# Side chains at the interface of a nanobody and a DUF2283 protein

The target is a DUF2283 domain-containing protein from Methanohalophilus.

Target sequence: MPQKVININSKSDYWDYDSLNDSFFVFSKGVQYKSSIEIDGVLLDVGMDNSIVGIEILDAAKRFGISKYDMKNLKQIKADIKVSEESINIKLLLEVSKRNHELPLKLSITGANEMKLPSTSSGTMAVAA

Starting nanobody, numbered sequentially along the chain: QWQLVESGGGLVQAGGSLRLSCTASGFSIGITKNGWYRQTAGNEREWVAFIYFGGYTTYADSVKGRFTISRDNAKNTVYLQMNSLKPEDTAVYYCAARGIRSFTYSWGQGTPVTVSS

Folding the sequences together gives this model.
């Protein structure tokens, strides 16, 4: 069952977990895809206007140390992308419902801003169940 | 209707090479994620290689360095170049495609590959 991502700057965000490849992604519609950047096993999808239109976490269940079943039971997803002149920082918070308890999963990575994306590429993607 | 047709499988000697092709119809592969999977009798389908939007590729550890996935959008075709083949690569190989906003894989019919020792 697809979940809608409510982004501060977008109304059309979605998420999906691909259990065959163990990849988790959050995406927005409305801006045409241009290119992708990979940072430490996380793909950022860049739109034609330099906005971030998607995030894909490779080896997601393995990386978070949880089952693929639990990855499908997300209650909340929040991604903050901060772009500065020299770096891109990605902070991800996932909350998984497990036996009536919420389990927070966090990821924070930083990579070089080699594409020279402007700071206006910064943004937040969020989904609530 | 999305359809995928594989070709290029066959019998090959260990150490040899094969190139598998997967031609799509009913959609453009340029707006999909594409992969190759393989299966032996009595076992679950195993991931082999995957290509994401923008061309980023990932590989199973067992094939890394030997197999290359690629995509030709003009021919609407995904390829798997398999080099340095081993008997354990023997399987039926399936092409798969999944849309950016789809939860469903489209699968080809499979193309058998046999690697003799």
């Amino acid at each position: 069952m697809p979940q809608k991502v409510i982004n501060i700057n977008s109304k059309s965000d979605y998420w999906d977990y691909d259990s065959l490849n163990d990849s988790f992604f959050v995406f927005s519609k409305g801006v045409q895809y241009k290119s992708s950047i990979e940072i430490d096993g996380v793909l950022l999808d860049v739109g034609m206007d330099n906005s971030i239109v998607g995030i894909e976490i490779l080896d997601a269940a393995k990386r978070f140390g949880i089952s693929k079943y639990d990855m499908k039971n997300l209650k909340q997803i929040k991604a903050d992308i901060k772009v500065s002149e020299e770096s891109i920082n990605i902070k991800l918070l996932l909350e998984v419902s497990k036996r009536n308890h919420e389990l927070p999963l966090k990821l924070s990575i930083t990579g070089a801003n080699e594409m020279k994306l402007p700071s206006t590429s910064s943004g937040t993607m969020a989904v609530a169940a | 209707q999305w359809q995928l047709v594989e070709s290029g499988g066959g019998l090959v000697q260990a150490g040899g090479s094969l190139r598998l092709s997967c031609t799509a119809s009913g959609f453009s592969i340029g707006i999909t994620k594409n992969g190759w999977y393989r299966q032996t009798a009595g076992n679950e389908r195993e991931w082999v290689a995957f290509i994401y939007f923008g061309g980023y590729t990932t590989y199973a550890d067992s094939v890394k360095g030997r197999f290359t996935i690629s995509r030709d959008n003009a021919k609407n075709t995904v390829y798997l170049q398999m080099n340095s083949l081993k008997p354990e690569d023997t399987a039926v190989y399936y092409c798969a495609a999944r849309g950016i906003r789809s939860f469903t894989y489209s699968w080809g019919q499979g193309t058998p590959v046999t690697v003799s020792s």

Nothing here has been measured at the bench: every structure and every effect on binding is a model's prediction.

## CDR3 and its partner loops

With T58W/F103R, the binder's predicted hold on the target loosens sharply. In the parent sequence, meaning the best design so far, T58 only grazes target L58, while F103 rests against target D16. Arginine might seem a natural partner for aspartate, but the variant has no reliable pose, so neither substitution can be singled out.

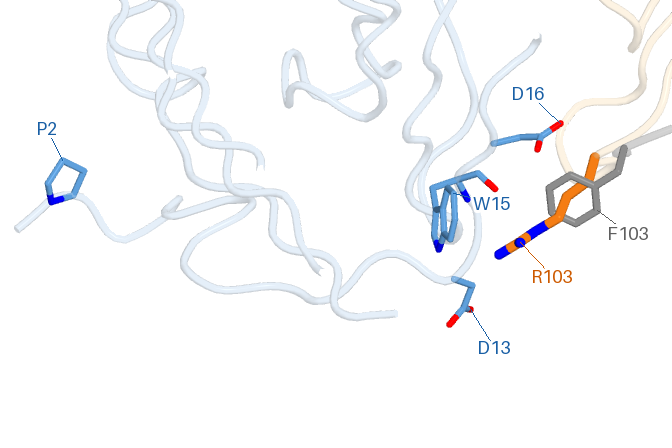
F103R beside target P2, D13, W15 and D16, with the old side chain gray, the new one orange and target residues blue. Dashes in these pictures mark polar contacts in a single prediction; the text counts only contacts that most of the models share.

If the binder takes on K33L/F103A/Y105W, its engagement will likely be severely impaired. K33 in CDR1 forms a salt bridge with target E56, and in CDR3, F103 touches target D16 and Y105 hydrogen-bonds to target D18. This step removes a charge, a ring and a hydroxyl together, which plausibly weakens contact with all three acidic residues.

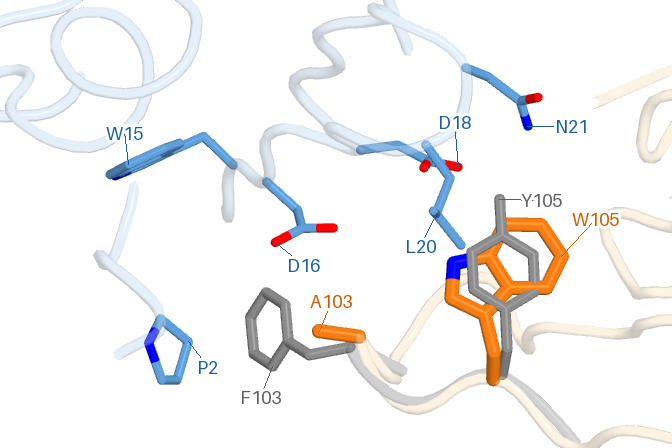
F103A/Y105W laid onto the parent pose, near target W15, D16, D18 and L20.

Set against the parent sequence, Y52F/R101Q shows inferior predicted binding. Y52 in CDR2 lies against target L43, E56 and L58, while R101 leans on target F27 and hydrogen-bonds to the backbone of S28. Phenylalanine lacks the hydroxyl, and glutamine is shorter and neutral. Either loss could matter.

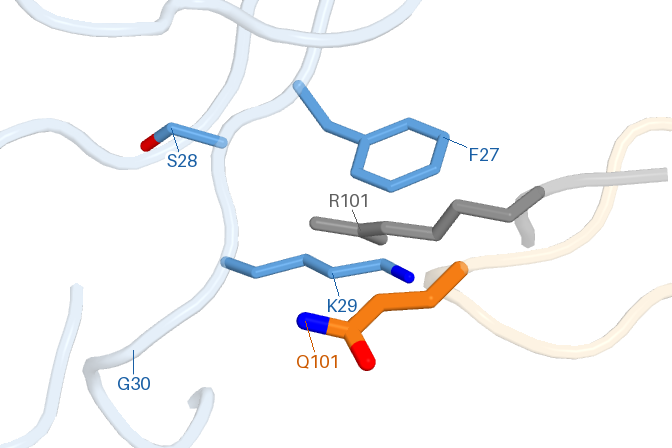
R101Q beside target F27, S28, K29 and G30.

## Around CDR2

Modeling suggests that G54S costs the binder affinity. G54 makes no lasting target contact, so the contacts do not explain this. Glycine may allow a loop shape or a close approach that serine makes harder.

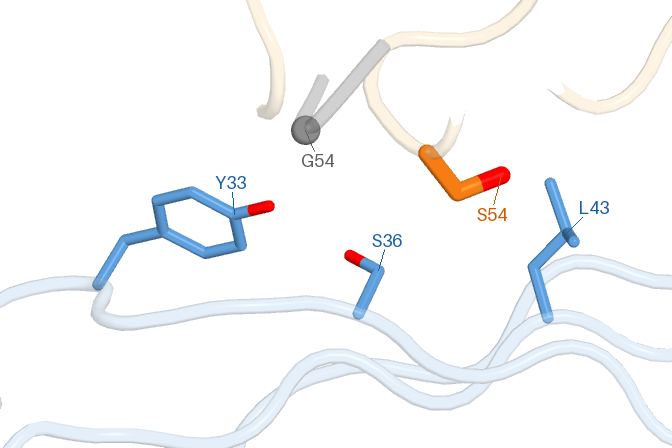
G54S near target Y33, S36 and L43.

With Y52N/F103L, the binder's grip is expected to slacken. Two rings give way to smaller side chains, one facing target L43, E56 and L58, the other target D16. Asparagine probably covers the leucines poorly, although its share of the loss is not isolated.

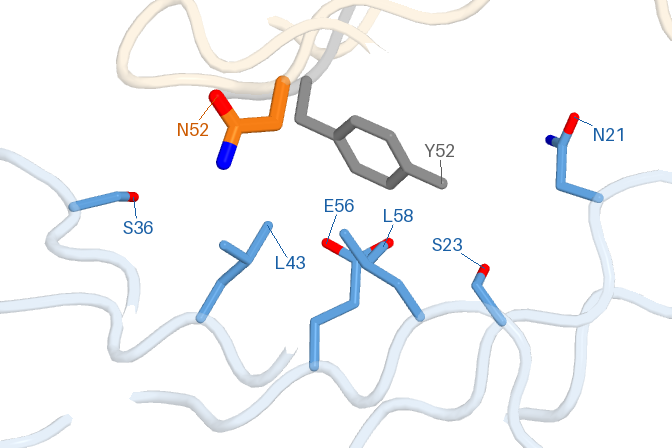
Y52N among target N21, S23, L43, E56 and L58.

Given Y56H, the binder will likely engage the target less well. Y56 sits against target E38, L43 and L58. The variant cannot be placed with confidence, but a smaller, more polar ring is plausibly a poorer cover for the two leucines.

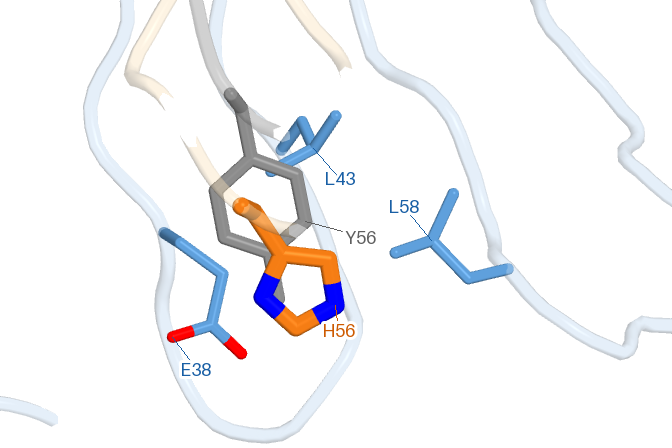
Y56H beside target E38, L43 and L58.

The K33L/F53Y variant falls below the parent sequence in computed binding. Leucine cannot keep the salt bridge to target E56, and tyrosine adds a hydroxyl where binder F53 meets target Y33. The lost charge is a reasonable suspect, but the two effects are not separated.

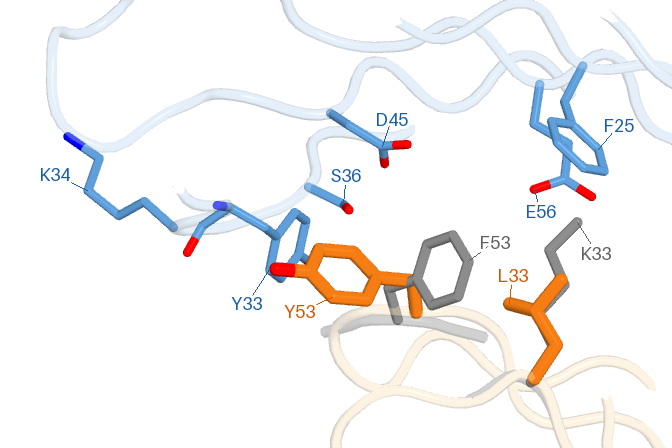
K33L/F53Y laid onto the parent pose, near target F25, Y33, D45 and E56.

## The target's acidic strand residues

The model indicates that Y105E brings a large loss of affinity. Y105 both lies against target D18 and hydrogen-bonds to it. Glutamate removes the ring and the hydrogen-bond donor, and its negative charge probably repels the aspartate.

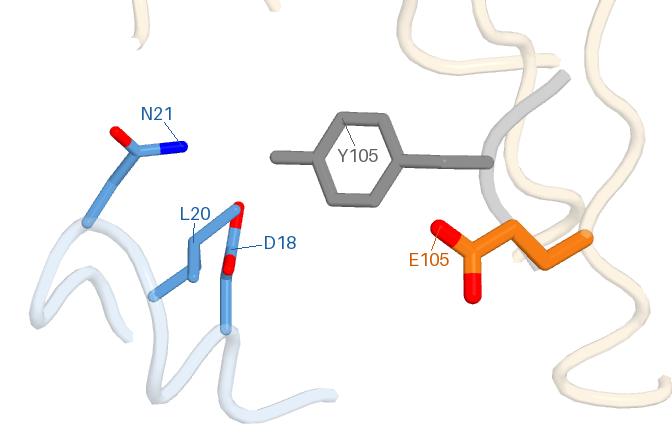
Y105E beside target D18, L20 and N21.

With R98G, the modeled hold becomes far weaker. The salt bridge from this CDR3 position to target D18 goes with the side chain, and glycine may also leave a gap and a floppier loop.

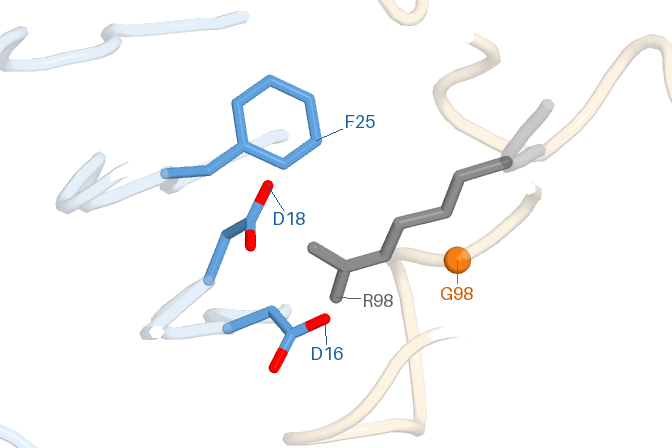
R98G beside target D16, D18 and F25.

If the binder adopts K33F/Y52M/R101W, its engagement is expected to suffer badly. It gives up the lysine paired with target E56, the ring over target L43 and L58, and the arginine beside target F27 and S28. Hydrophobic bulk seems a poor replacement for this mix of contacts.

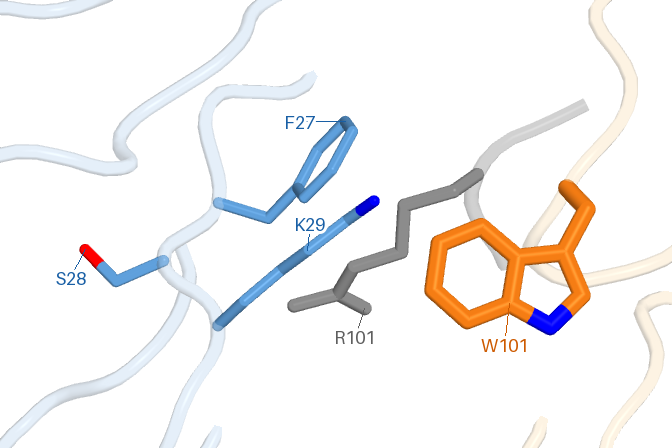
R101W laid onto the parent pose, near target F27, S28 and K29.

Compared with the parent sequence, K33L/F53Y/S102Q is predicted to bind less well. It repeats the earlier pair facing target E56 and Y33, and adds a substitution at binder S102, which has no consistent partner. The glutamine does not rescue the pair.

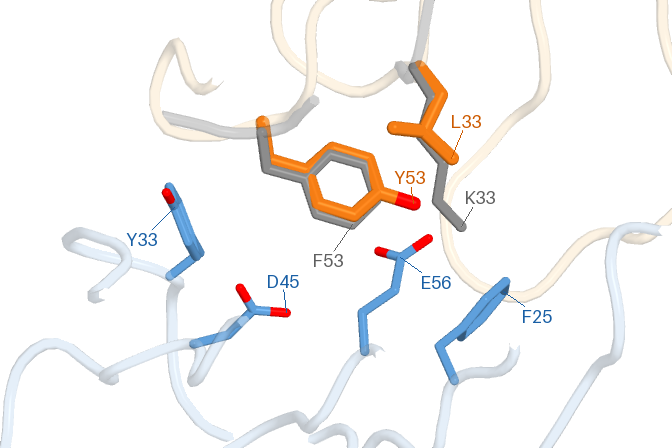
K33L/F53Y laid onto the parent pose, beside target F25, Y33, D45 and E56.

Modeling suggests that, upon Y105G, affinity drops steeply. Glycine removes the side chain that meets target D18 without adding a charge. Together with Y105E, this implies that the tyrosine itself matters, beyond any repulsion. The starting design remains the parent sequence.

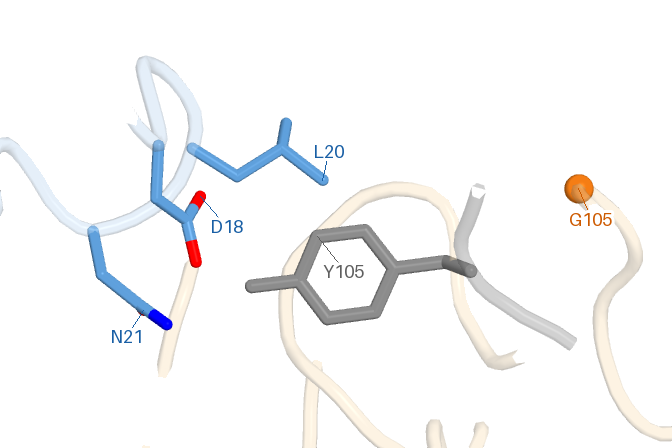
Y105G laid onto the parent pose, near target D18, L20 and N21.

With R98Y, the binder's predicted hold tightens. The salt bridge to target D18 gives way to a hydrogen bond with D16 and packing against D18 and F25. Tyrosine may suit this spot because it serves both acidic and aromatic neighbors.

The pose also shifts. Binder K33 gains a salt bridge to target D18 and a hydrogen bond to S23, binder F53 reaches target F25, and binder R101 lets go of target F27 and S28. The benefit may therefore be spread across the interface. This variant becomes the parent sequence.

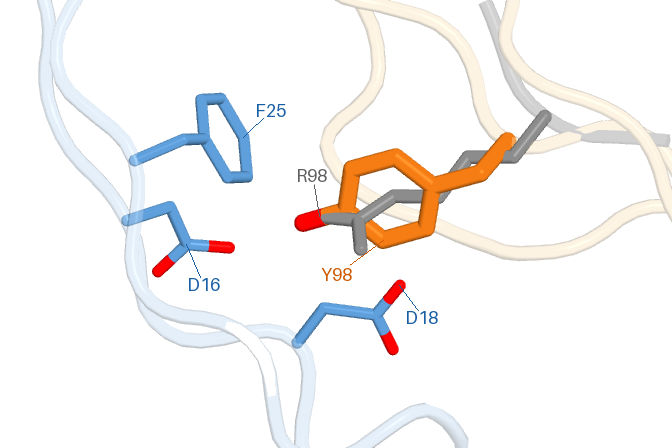
R98Y beside target D16, D18 and F25.

## The target's loops and aromatic patch

If the binder takes on F50M/R101H, its engagement will likely be enhanced. M50 touches target N21 just as F50 does, neither residue at binder position 101 holds a steady contact, and binder F103 loses a contact with target F25. These contacts do not account for the gain. Both substitutions are carried forward.

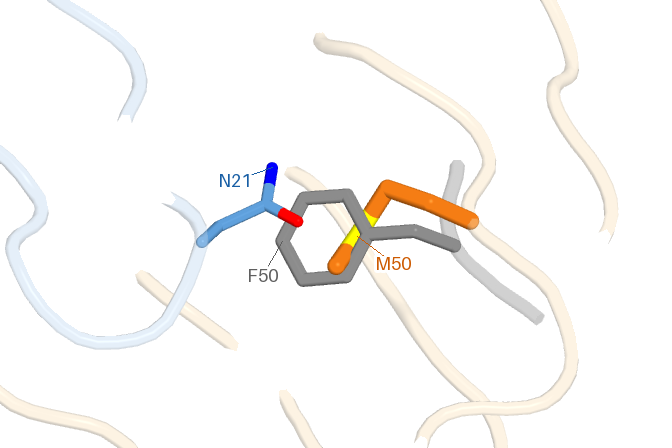
F50M beside target N21.

Set against this parent sequence, Y98K/I100Y/F103K shows superior predicted binding, and all three substitutions are kept. K98 replaces a hydrogen bond to target D16 and packing against D18 with a salt bridge to D16. Y100 retains the isoleucine's contacts with target F25 and F27, extends to Y33 and D45, and hydrogen-bonds to D45 and the backbone of V53. K103 leaves target D16 to lie against D13 and hydrogen-bond to the backbones of S12 and W15.

Elsewhere, binder K33 returns from target D18 and S23 to E56, and binder M50 loses target N21. In the framework, Y37 gains a hydrogen bond to target D18, and W47 meets target L20. Lysines near acidic residues and a tyrosine across the aromatic patch make chemical sense, but no single substitution can take the credit.

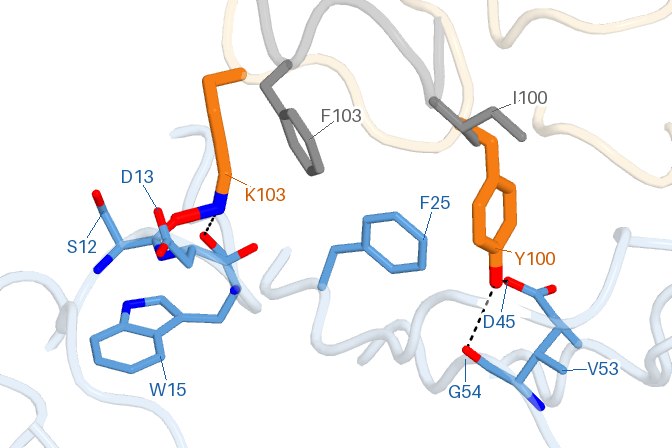
I100Y/F103K with the old binder laid onto the new pose, near target S12, D13, W15, F25, D45 and V53.

## The interface as a whole

The best design carries F50M/R98K/I100Y/R101H/F103K. It is predicted to bind far better than the start, and its interface is modeled with confidence.

Final sequence: QWQLVESGGGLVQAGGSLRLSCTASGFSIGITKNGWYRQTAGNEREWVAMIYFGGYTTYADSVKGRFTISRDNAKNTVYLQMNSLKPEDTAVYYCAAKGYHSKTYSWGQGTPVTVSS

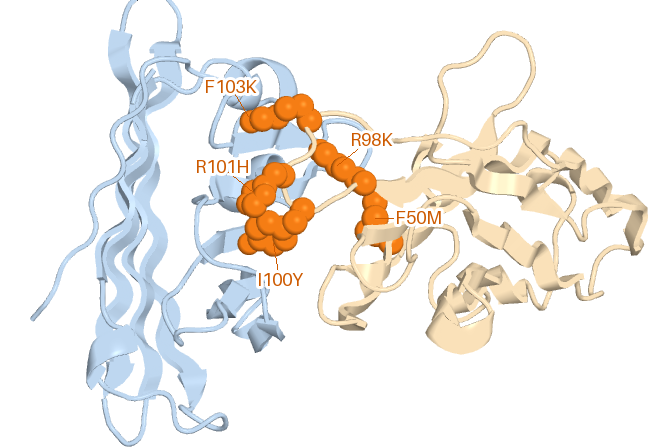
The whole final complex, with the target pale blue, the binder pale orange and side chains that differ from the start as orange spheres.

The predictions favor a binder that meets the target's acidic residues with positive charges and hydrogen-bond donors: K33 for target E56, K98 for target D16, and Y37 and Y105 for target D18. Position 98 need not be charged, since tyrosine outranks arginine there, but it seems to need a long side chain with a polar tip. K103 bonds to the target backbone, although the result for T58W/F103R cautions that a positive charge there is no guarantee.

They also favor aromatic rings over the hydrophobic patches: Y52 and Y56 on target L43 and L58, F53 on target F25 and Y33, Y100 spanning target F25, F27 and Y33, and framework Y37 and W47 on target L20. H101 lies against target F27 and K29 and bonds to the backbone of S28.

The clearest things to avoid are glycine at binder position 98, glycine or glutamate at 105, histidine at 56, and serine in place of G54, whose backbone hydrogen-bonds to target Y33 in the final model. Replacing Y52 or making K33 hydrophobic also looks unfavorable, though that evidence comes only from combined substitutions.